Engineer: Which surface of the target does the binder cover?

Analyst: Mostly strands of Imm1, an immunity protein from Pseudonocardiaceae, possibly a single domain of it. The binder meets them with its first helix, a loop and its fourth strand. All structures and binding outcomes here are computational estimates, not measurements.

Engineer: The target sequence is: MGDIRIRSWHGQKADSEVVEGASESQLRDAIDALDNKVTTEVTVDQADGSYLSIGGGAGRYHVSYGNSEDEYFTLQDESRSGGEEKLVTGGQLGVFDAASVVGKSLAVRAAATFLESGRLDDSLTWKES

The starting binder, an 86-residue minibinder, is: LNYERMLRRFPGLRFDNFEDFEDFASEFVDFRKKLRSLKGAEKLYEEKNVTLEATLKGDEITATLTIKSGGNRMIYTKTIKKSELQ

Modelled complex:
């Protein structure tokens, strides 16, 4: 079971909430709280140092993975090709390829698999950074 | 220190406050010295994937760090009052 961290940004300062050994229900609630404005980061951390970070909110999300072996991946929705999209992730403005922006169902699916297993969902498309 | 490799390792790079931002920016340039001499808008540091800019308006300095990684870019903006510099 992983831990989750939920971060909100008030001006230039972040506040954090940590849920140790989080349930899938707590993860879904955390992702629901992402609003692309104030609460803009949910991180799932595993004991082996791997993590999955979900930013954005309000229907548009950026999901990234990293591990201690310097492997980094970003979740893709290939149906969203062409152009760029702006999201707030971790209190910062990001400009992302449209394919790197996903809906809530993909974000939750990727995050729930990672929370439970510590692995990426092989049925989804990941792009190495 | 190779910042391109660091940024790939930490794609969710975050700064919780101005002090964390300053610590990071100071690895690229003498950041406080550049801010003390700032008169308007200036590009403080520029490499292929990392740009640091600052603008002084009145007493307010706005520093903007833009980092490109993996086809995406992140824009980090922090402010400080010029009167608070040492």
């Amino acid at each position: 079971m992983g831990d989750i961290r939920i971060r909100s940004w008030h001006g230039q300062k972040a506040d954090s909430e940590v849920v140790e050994g989080a349930s899938e229900s707590q993860l879904r609630d955390a992702i629901d709280a992402l609003d692309n404005k104030v609460t803009t980061e949910v991180t799932v951390d595993q004991a082996d140092g791997s993590y999955l970070s979900i930013g954005g909110g309000a229907g548009r999300y950026h999901v990234s993975y990293g591990n201690s072996e310097d492997e980094y991946f970003t979740l893709q929705d290939e149906s969203r090709s062409g152009g760029e999209e702006k999201l707030v992730t971790g209190g910062q403005l990001g400009v992302f390829d449209a394919a790197s922006v996903v809906g809530k169902s993909l974000a939750v699916r990727a995050a729930a698999t990672f929370l439970e297993s510590g692995r990426l969902d092989d049925s989804l498309t990941w792009k190495e950074s | 220190l190779n910042y391109e490799r660091m940024l790939r390792r930490f794609p969710g790079l975050r700064f919780d406050n101005f002090e964390d931002f300053e610590d990071f920016a100071s690895e690229f340039v003498d950041f406080r010295k550049k801010l003390r001499s700032l008169k308007g808008a200036e590009k403080l540091y520029e490499e292929k994937n990392v740009t640091l800019e600052a603008t002084l308006k009145g007493d307010e300095i706005t520093a903007t760090l833009t980092i490109k990684s993996g086809g995406n870019r992140m824009i980090y903006t922090k402010t400080i009052k010029k009167s608070e510099l040492q």

The binder's Arg73, in strand 4, forms a salt bridge with target Glu84 and pairs backbones with target Val95, also resting against it. Will Imm1 be bound less tightly after Arg73→Val?

Analyst: Yes, less tightly, the prediction says, and no reliable pose emerges. Valine suits strands but cannot form the salt bridge, which probably matters.

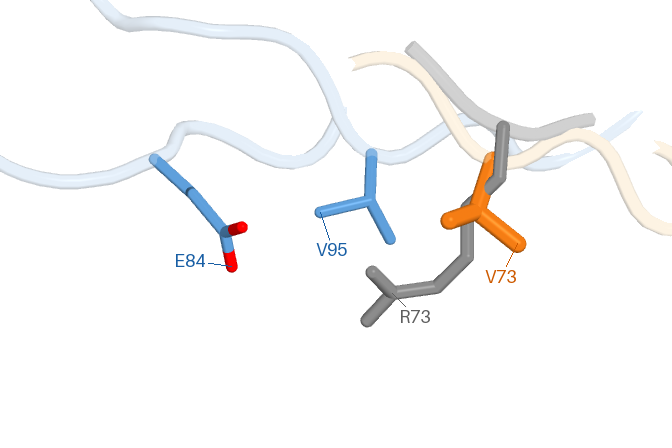
Arg73→Val beside target Glu84 and Val95, with the old side chain gray, the new one orange and target residues blue. In every panel, a dashed line is a polar contact in that particular model; the description keeps to bonds found in a majority of the models.

Engineer: Say we make Arg9→Glu and Tyr76→Leu. Arg9, in the helix, lies against target Tyr72, and Tyr76, in the strand, against target Gln92. Gain, loss or no real change?

Analyst: A predicted loss, with placement uncertain. Either the charge reversal or the missing ring could be responsible.

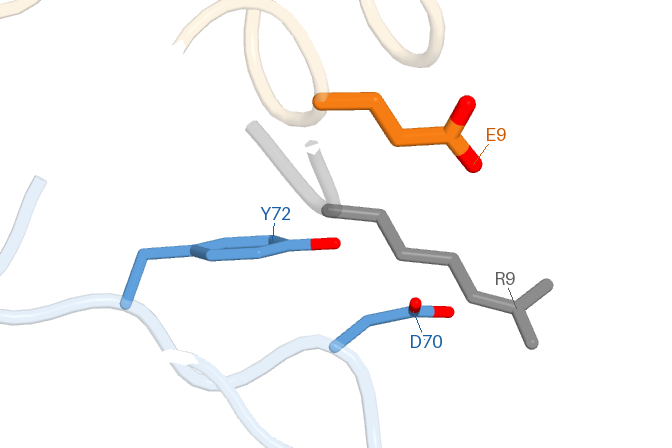
Arg9→Glu near target Asp70 and Tyr72.

Engineer: Phe10 grazes target Tyr72, while Ile75 packs and pairs backbones with target Leu93. Characterise Phe10→Thr with Ile75→Val.

Analyst: Essentially unchanged binding is predicted, so neither is kept. Thr10 makes no lasting contact, and Val75 retains only the backbone bond. Elsewhere, small contacts come and go, perhaps balancing out.

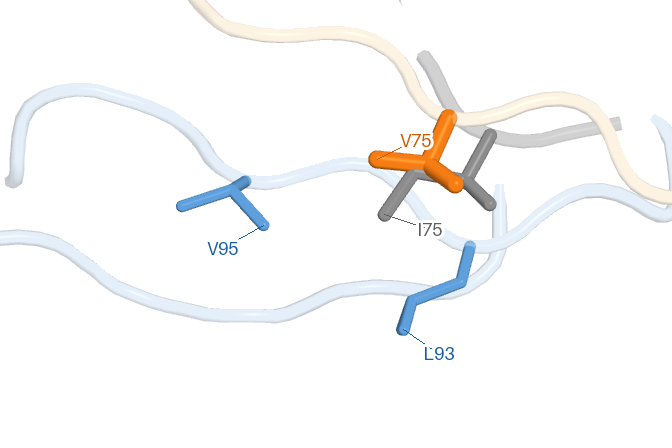
Ile75→Val beside target Leu93 and Val95.

Engineer: The loop's Arg14 touches target Gly90 and forms a salt bridge with target Glu41. What affinity change is expected from Arg14→Thr plus Arg73→Ile, at the Glu84 bridge?

Analyst: A predicted decrease, without a dependable pose. Both salt bridges become impossible, though their shares cannot be separated.

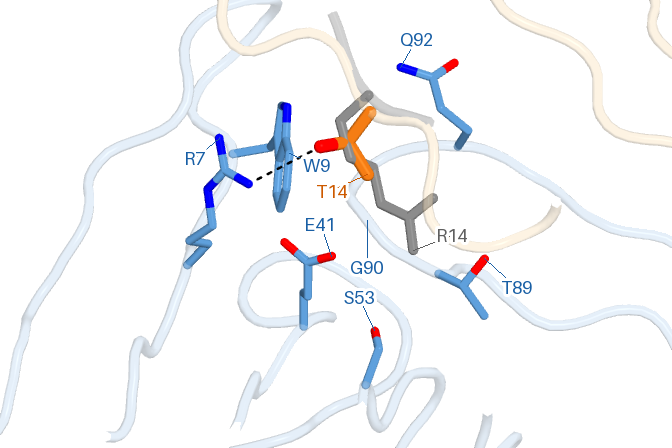
Arg14→Thr near target Glu41, Ser53 and Gly90.

Engineer: Would Arg9→Leu with Arg73→Lys, at the contacts with target Tyr72 and Glu84, make a stronger or weaker candidate?

Analyst: Weaker, the model suggests, and it finds no convincing pose. Lysine keeps the charge but lacks arginine's broad hydrogen-bonding tip; the leucine could equally be at fault.

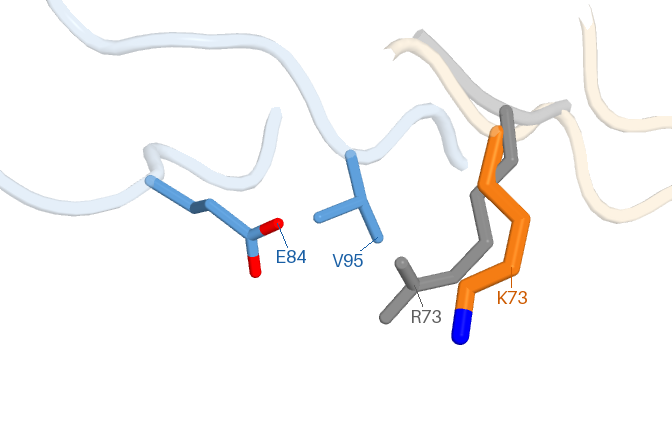
Arg73→Lys beside target Glu84 and Val95.

Engineer: Thr79, in the strand, hydrogen-bonds through its backbone to target Gln12. Does Thr79→Arg loosen binding?

Analyst: No, it is predicted to be about equally tight, and the edit is dropped. The bond survives, presumably because it needs no particular side chain.

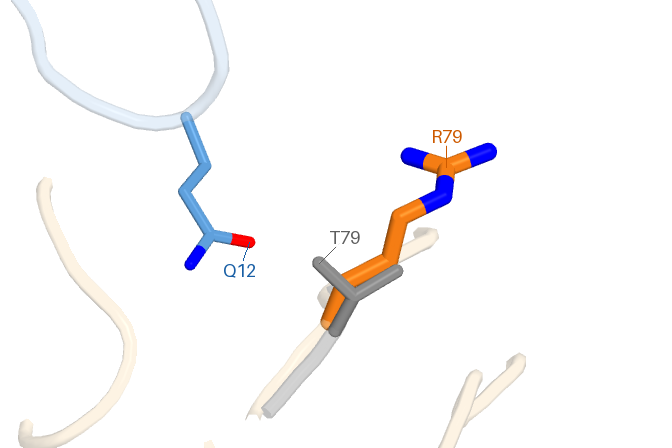
Thr79→Arg beside target Gln12.

Engineer: The loop's Asp16 forms a salt bridge with target Arg7 and touches target Ala14. Say we combine Asp16→Ile with Arg73→Val, at the Glu84 bridge. Gain or loss?

Analyst: A computed loss, with no trustworthy pose. Val73 already loses on its own, so this says little about Ile16.

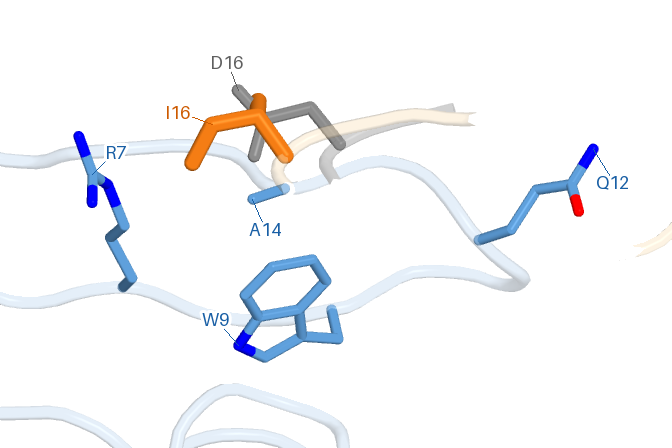
Asp16→Ile near target Arg7, Trp9 and Ala14.

Engineer: Characterise Ile75→Phe, where the binder rests on target Leu93.

Analyst: Binding is modelled as about unchanged, so isoleucine stays. The ring keeps the Leu93 contacts and reaches target Val95, but the extra bulk apparently buys little.

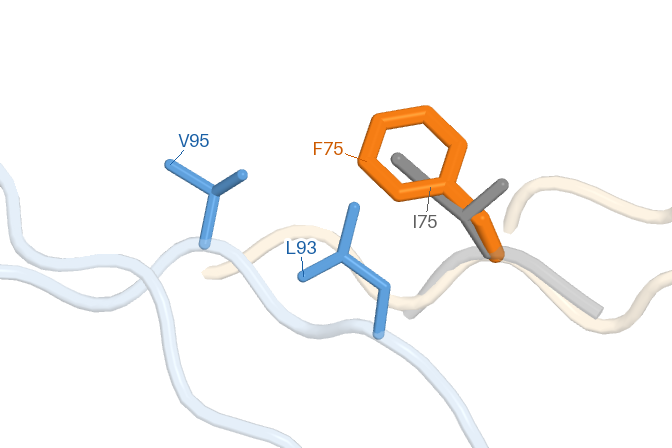
Ile75→Phe beside target Leu93 and Val95.

Engineer: The strand's Lys78 lies against target Gln12 and hydrogen-bonds to its backbone. What is expected of Lys78→Glu plus Asp16→Ser, at the bridge to target Arg7?

Analyst: Lower predicted affinity, and an unsettled pose. Serine gives up the salt bridge and glutamate cannot donate lysine's hydrogen bond; either might explain it.

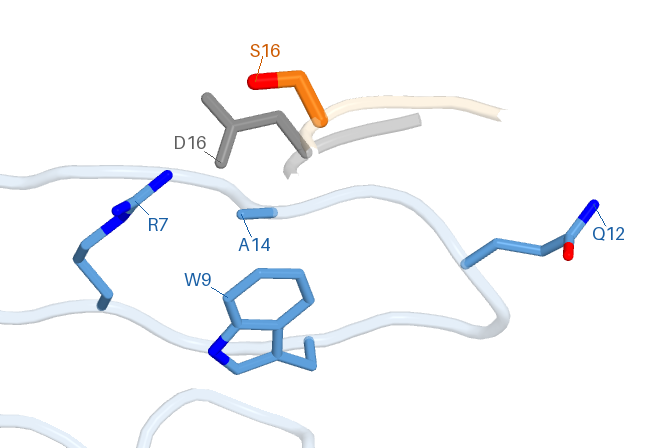
Asp16→Ser, overlaid on the starting pose, near target Arg7 and Ala14.

Engineer: In the helix, Pro11 touches target Ser64 and Gly12 has no consistent partner. Stronger or weaker with Pro11→Leu and Gly12→Asn?

Analyst: Far stronger by prediction, making this variant the current lead. Leu11 nestles against target His62 and Phe96, while Asn12 lies on target Tyr51 and hydrogen-bonds to Ser64. A greasy side chain meeting rings and an amide meeting a hydroxyl both plausibly help, but the credit is shared.

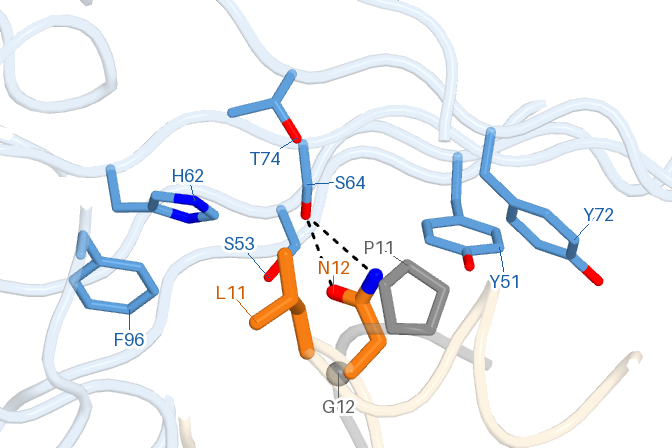
Pro11→Leu and Gly12→Asn among target Tyr51, His62, Ser64 and Phe96.

Engineer: In this lead, Asp16 engages target Arg7 and Ala14, and Tyr76 touches target Gln92. Is Imm1 bound less tightly after Asp16→Tyr and Tyr76→Phe?

Analyst: No, more tightly in the model, and both edits join the current lead. Tyr16 hydrogen-bonds to target Arg7 and Glu41 and covers Arg7, Trp9 and Ala14, while Phe76 still touches Gln92. The binder's Asn12 and Arg14 add hydrogen bonds to target Tyr51 and Ser53. Tyrosine's broad coverage may outweigh the lost salt bridge, though neither edit appears alone.

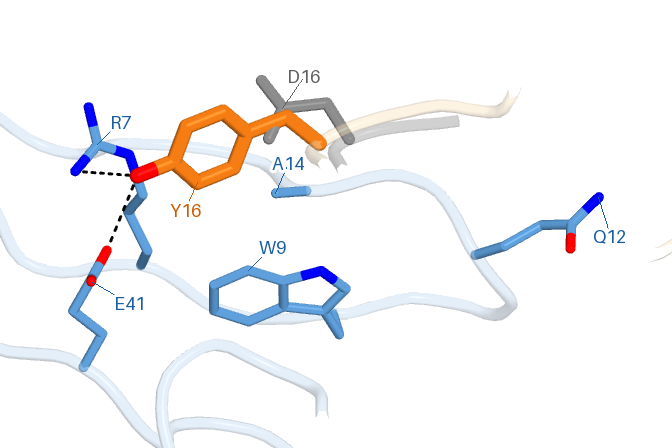
Asp16→Tyr among target Arg7, Trp9, Ala14 and Glu41.

Engineer: Say we introduce Ile75→Val and Lys78→Ile, whose present residues touch target Leu93 and Gln12 respectively. Gain, loss or no real change?

Analyst: A predicted loss. Both replacements keep those partners, so the contacts do not explain it.

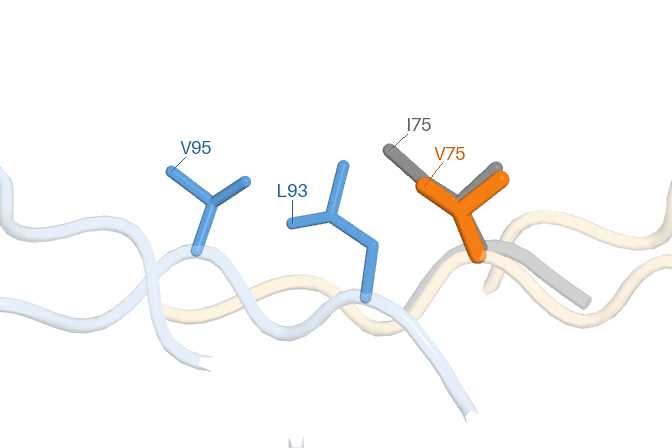
Ile75→Val next to target Leu93 and Val95.

Engineer: The helix's Arg5 now forms a salt bridge with target Asp70, and Arg14 engages target Glu41, Ser53 and Gly90. Characterise Arg5→His with Arg14→Tyr.

Analyst: Severely impaired binding is predicted, with no credible pose. Two acidic target residues lose positively charged partners, a likely cause.

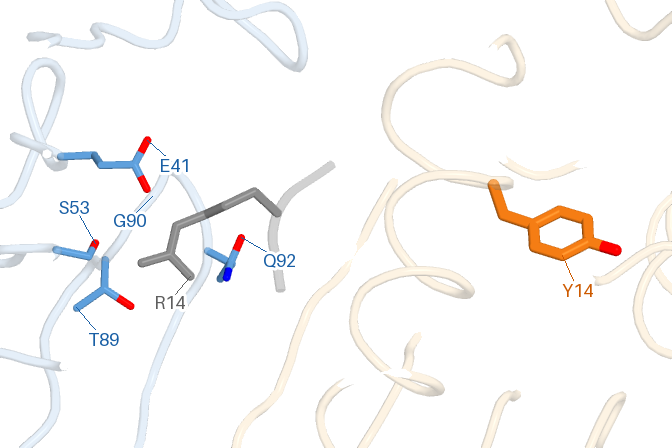
Arg14→Tyr, overlaid on the lead's pose, near target Glu41, Ser53 and Gly90.

Engineer: What affinity change is expected from Arg73→Lys and Lys78→Gln, at the contacts with target Glu84 and Gln12?

Analyst: A large computed decrease, and the placement becomes doubtful. This again suggests that charge alone is insufficient at binder position 73, although Gln78 may contribute.

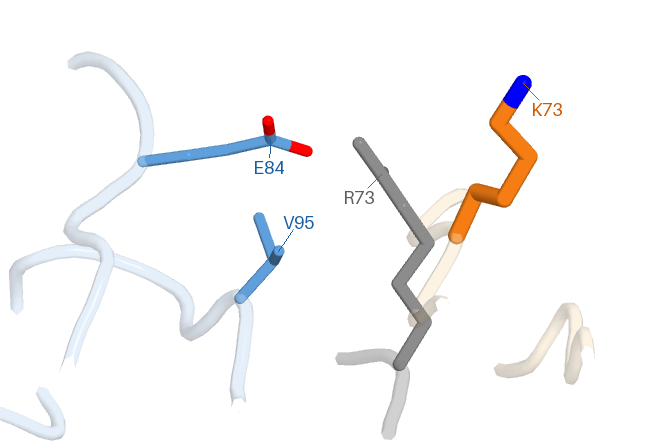
Arg73→Lys, overlaid on the lead's pose, beside target Glu84 and Val95.

Engineer: Lys78 still rests on target Gln12. Would Lys78→Tyr alone be stronger or weaker?

Analyst: Stronger, as modelled, and it becomes the current lead. The ring keeps the Gln12 contact and tyrosine adds a hydrogen bond to target Gln92, probably helping by tying into both glutamines.

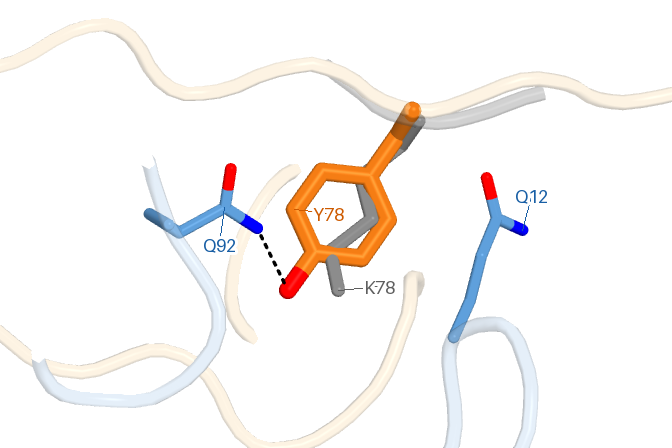
Lys78→Tyr with target Gln12 and Gln92.

Engineer: Leu11 touches target His62 and Phe96, and Tyr78 spans those glutamines. Will Leu11→Pro with Tyr78→Lys loosen binding?

Analyst: Yes, greatly, according to the prediction. Pro11 keeps His62 but loses Phe96, while Lys78 bonds to the Gln12 backbone and gives up Gln92. The binder's Met74 and Thr77 also lose their contacts with target Leu93 and Gln92. The drop exceeds the gain from Tyr78, hinting that Leu11 matters too.

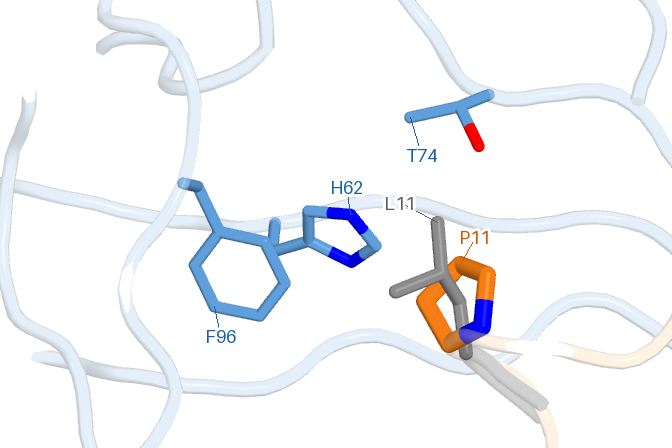
Leu11→Pro near target His62, Thr74 and Phe96.

Engineer: The loop's Asn17 only brushes target Gln12. Say we pair Asn17→Asp with Tyr78→Ile, at the two glutamines. Gain or loss?

Analyst: A modelled loss. Asp17 stays marginal, and Ile78 touches Gln12 but cannot hydrogen-bond to Gln92, which is the likelier cause.

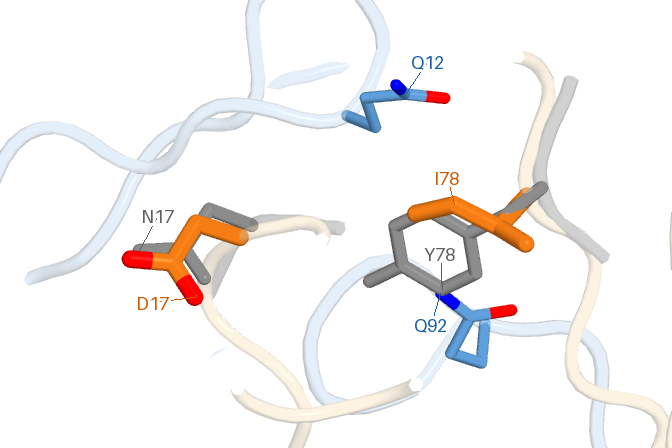
Tyr78→Ile and Asn17→Asp with target Gln12 and Gln92.

Engineer: Tyr16 engages target Arg7, Trp9, Ala14 and Glu41, and the strand's Met74 lies across target Gln92, Leu93, Gly94 and Phe96. Characterise Tyr16→His with Met74→Phe.

Analyst: Sharply impaired binding, by prediction. His16 loses Trp9 and Glu41, Phe74 keeps only Phe96, and the binder's Arg9 and Leu11 lose their packing. Histidine may be too short, or phenylalanine too rigid to follow the target strand.

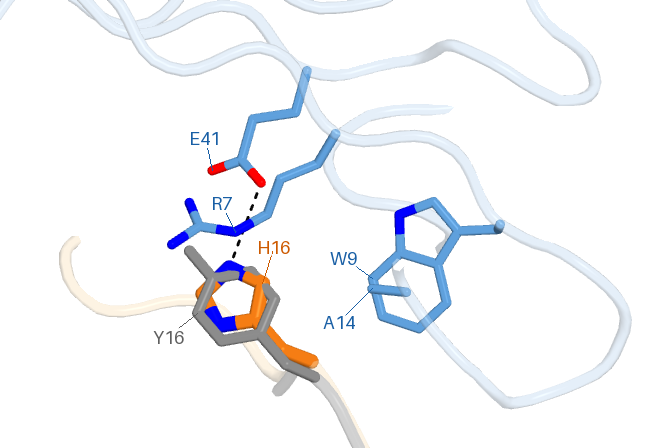
Tyr16→His among target Arg7, Trp9, Ala14 and Glu41.

Engineer: What is expected from Arg14→Phe, at the bridge to target Glu41, with Asn17→Asp, beside target Gln12?

Analyst: A steep fall in predicted affinity, with no reliable pose. Phenylalanine offers neither charge nor hydrogen bonds to target Glu41 and Ser53. Every variant replacing Arg14 fares worse, though always with a second edit.

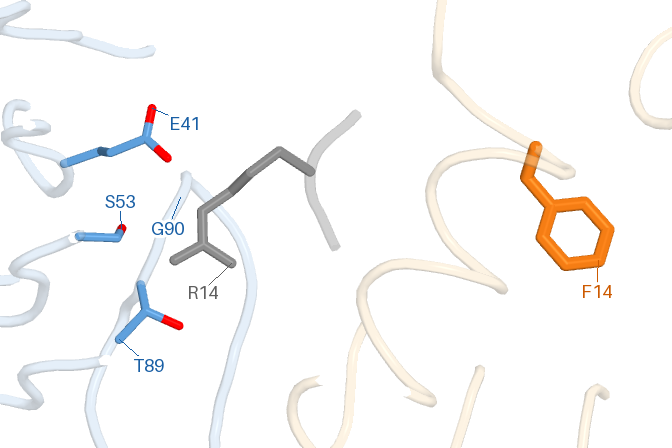
Arg14→Phe, overlaid on the lead's pose, near target Glu41, Ser53 and Gly90.

Engineer: Which design comes out best?

Analyst: The one carrying Pro11→Leu, Gly12→Asn, Asp16→Tyr, Tyr76→Phe and Lys78→Tyr. It is predicted to bind far better than the start, with a confidently modelled interface. Its sequence is: LNYERMLRRFLNLRFYNFEDFEDFASEFVDFRKKLRSLKGAEKLYEEKNVTLEATLKGDEITATLTIKSGGNRMIFTYTIKKSELQ

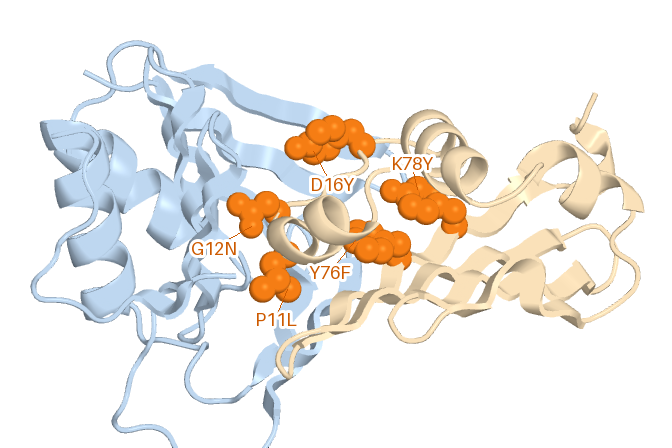
The final complex, with the target pale blue, the binder pale orange and side chains differing from the start as orange spheres.

Engineer: So what does this target want from a binder?

Analyst: The predictions favor a strand that pairs with target Leu93 and Val95, with flexible Met74 lying across the neighboring residues. They favor arginine at binder position 73 for target Glu84, and probably at 14 and 5 for Glu41 and Asp70. In the helix, they favor hydrophobic Leu11 against target His62 and Phe96, alongside polar Asn12 for Tyr51 and Ser64. Tyrosines that both pack and hydrogen-bond suit binder position 78, at the target's glutamines, and apparently 16, near its Arg7, Trp9 and Glu41.

Binder positions 75 and 79 look more tolerant. The predictions argue against replacing the bridging arginines, even Arg73 with lysine, and against proline at 11 or isoleucine at 78. They also disfavor His16 with Phe74, although only the single edits at 73 and 78 pin a gain or loss on one residue.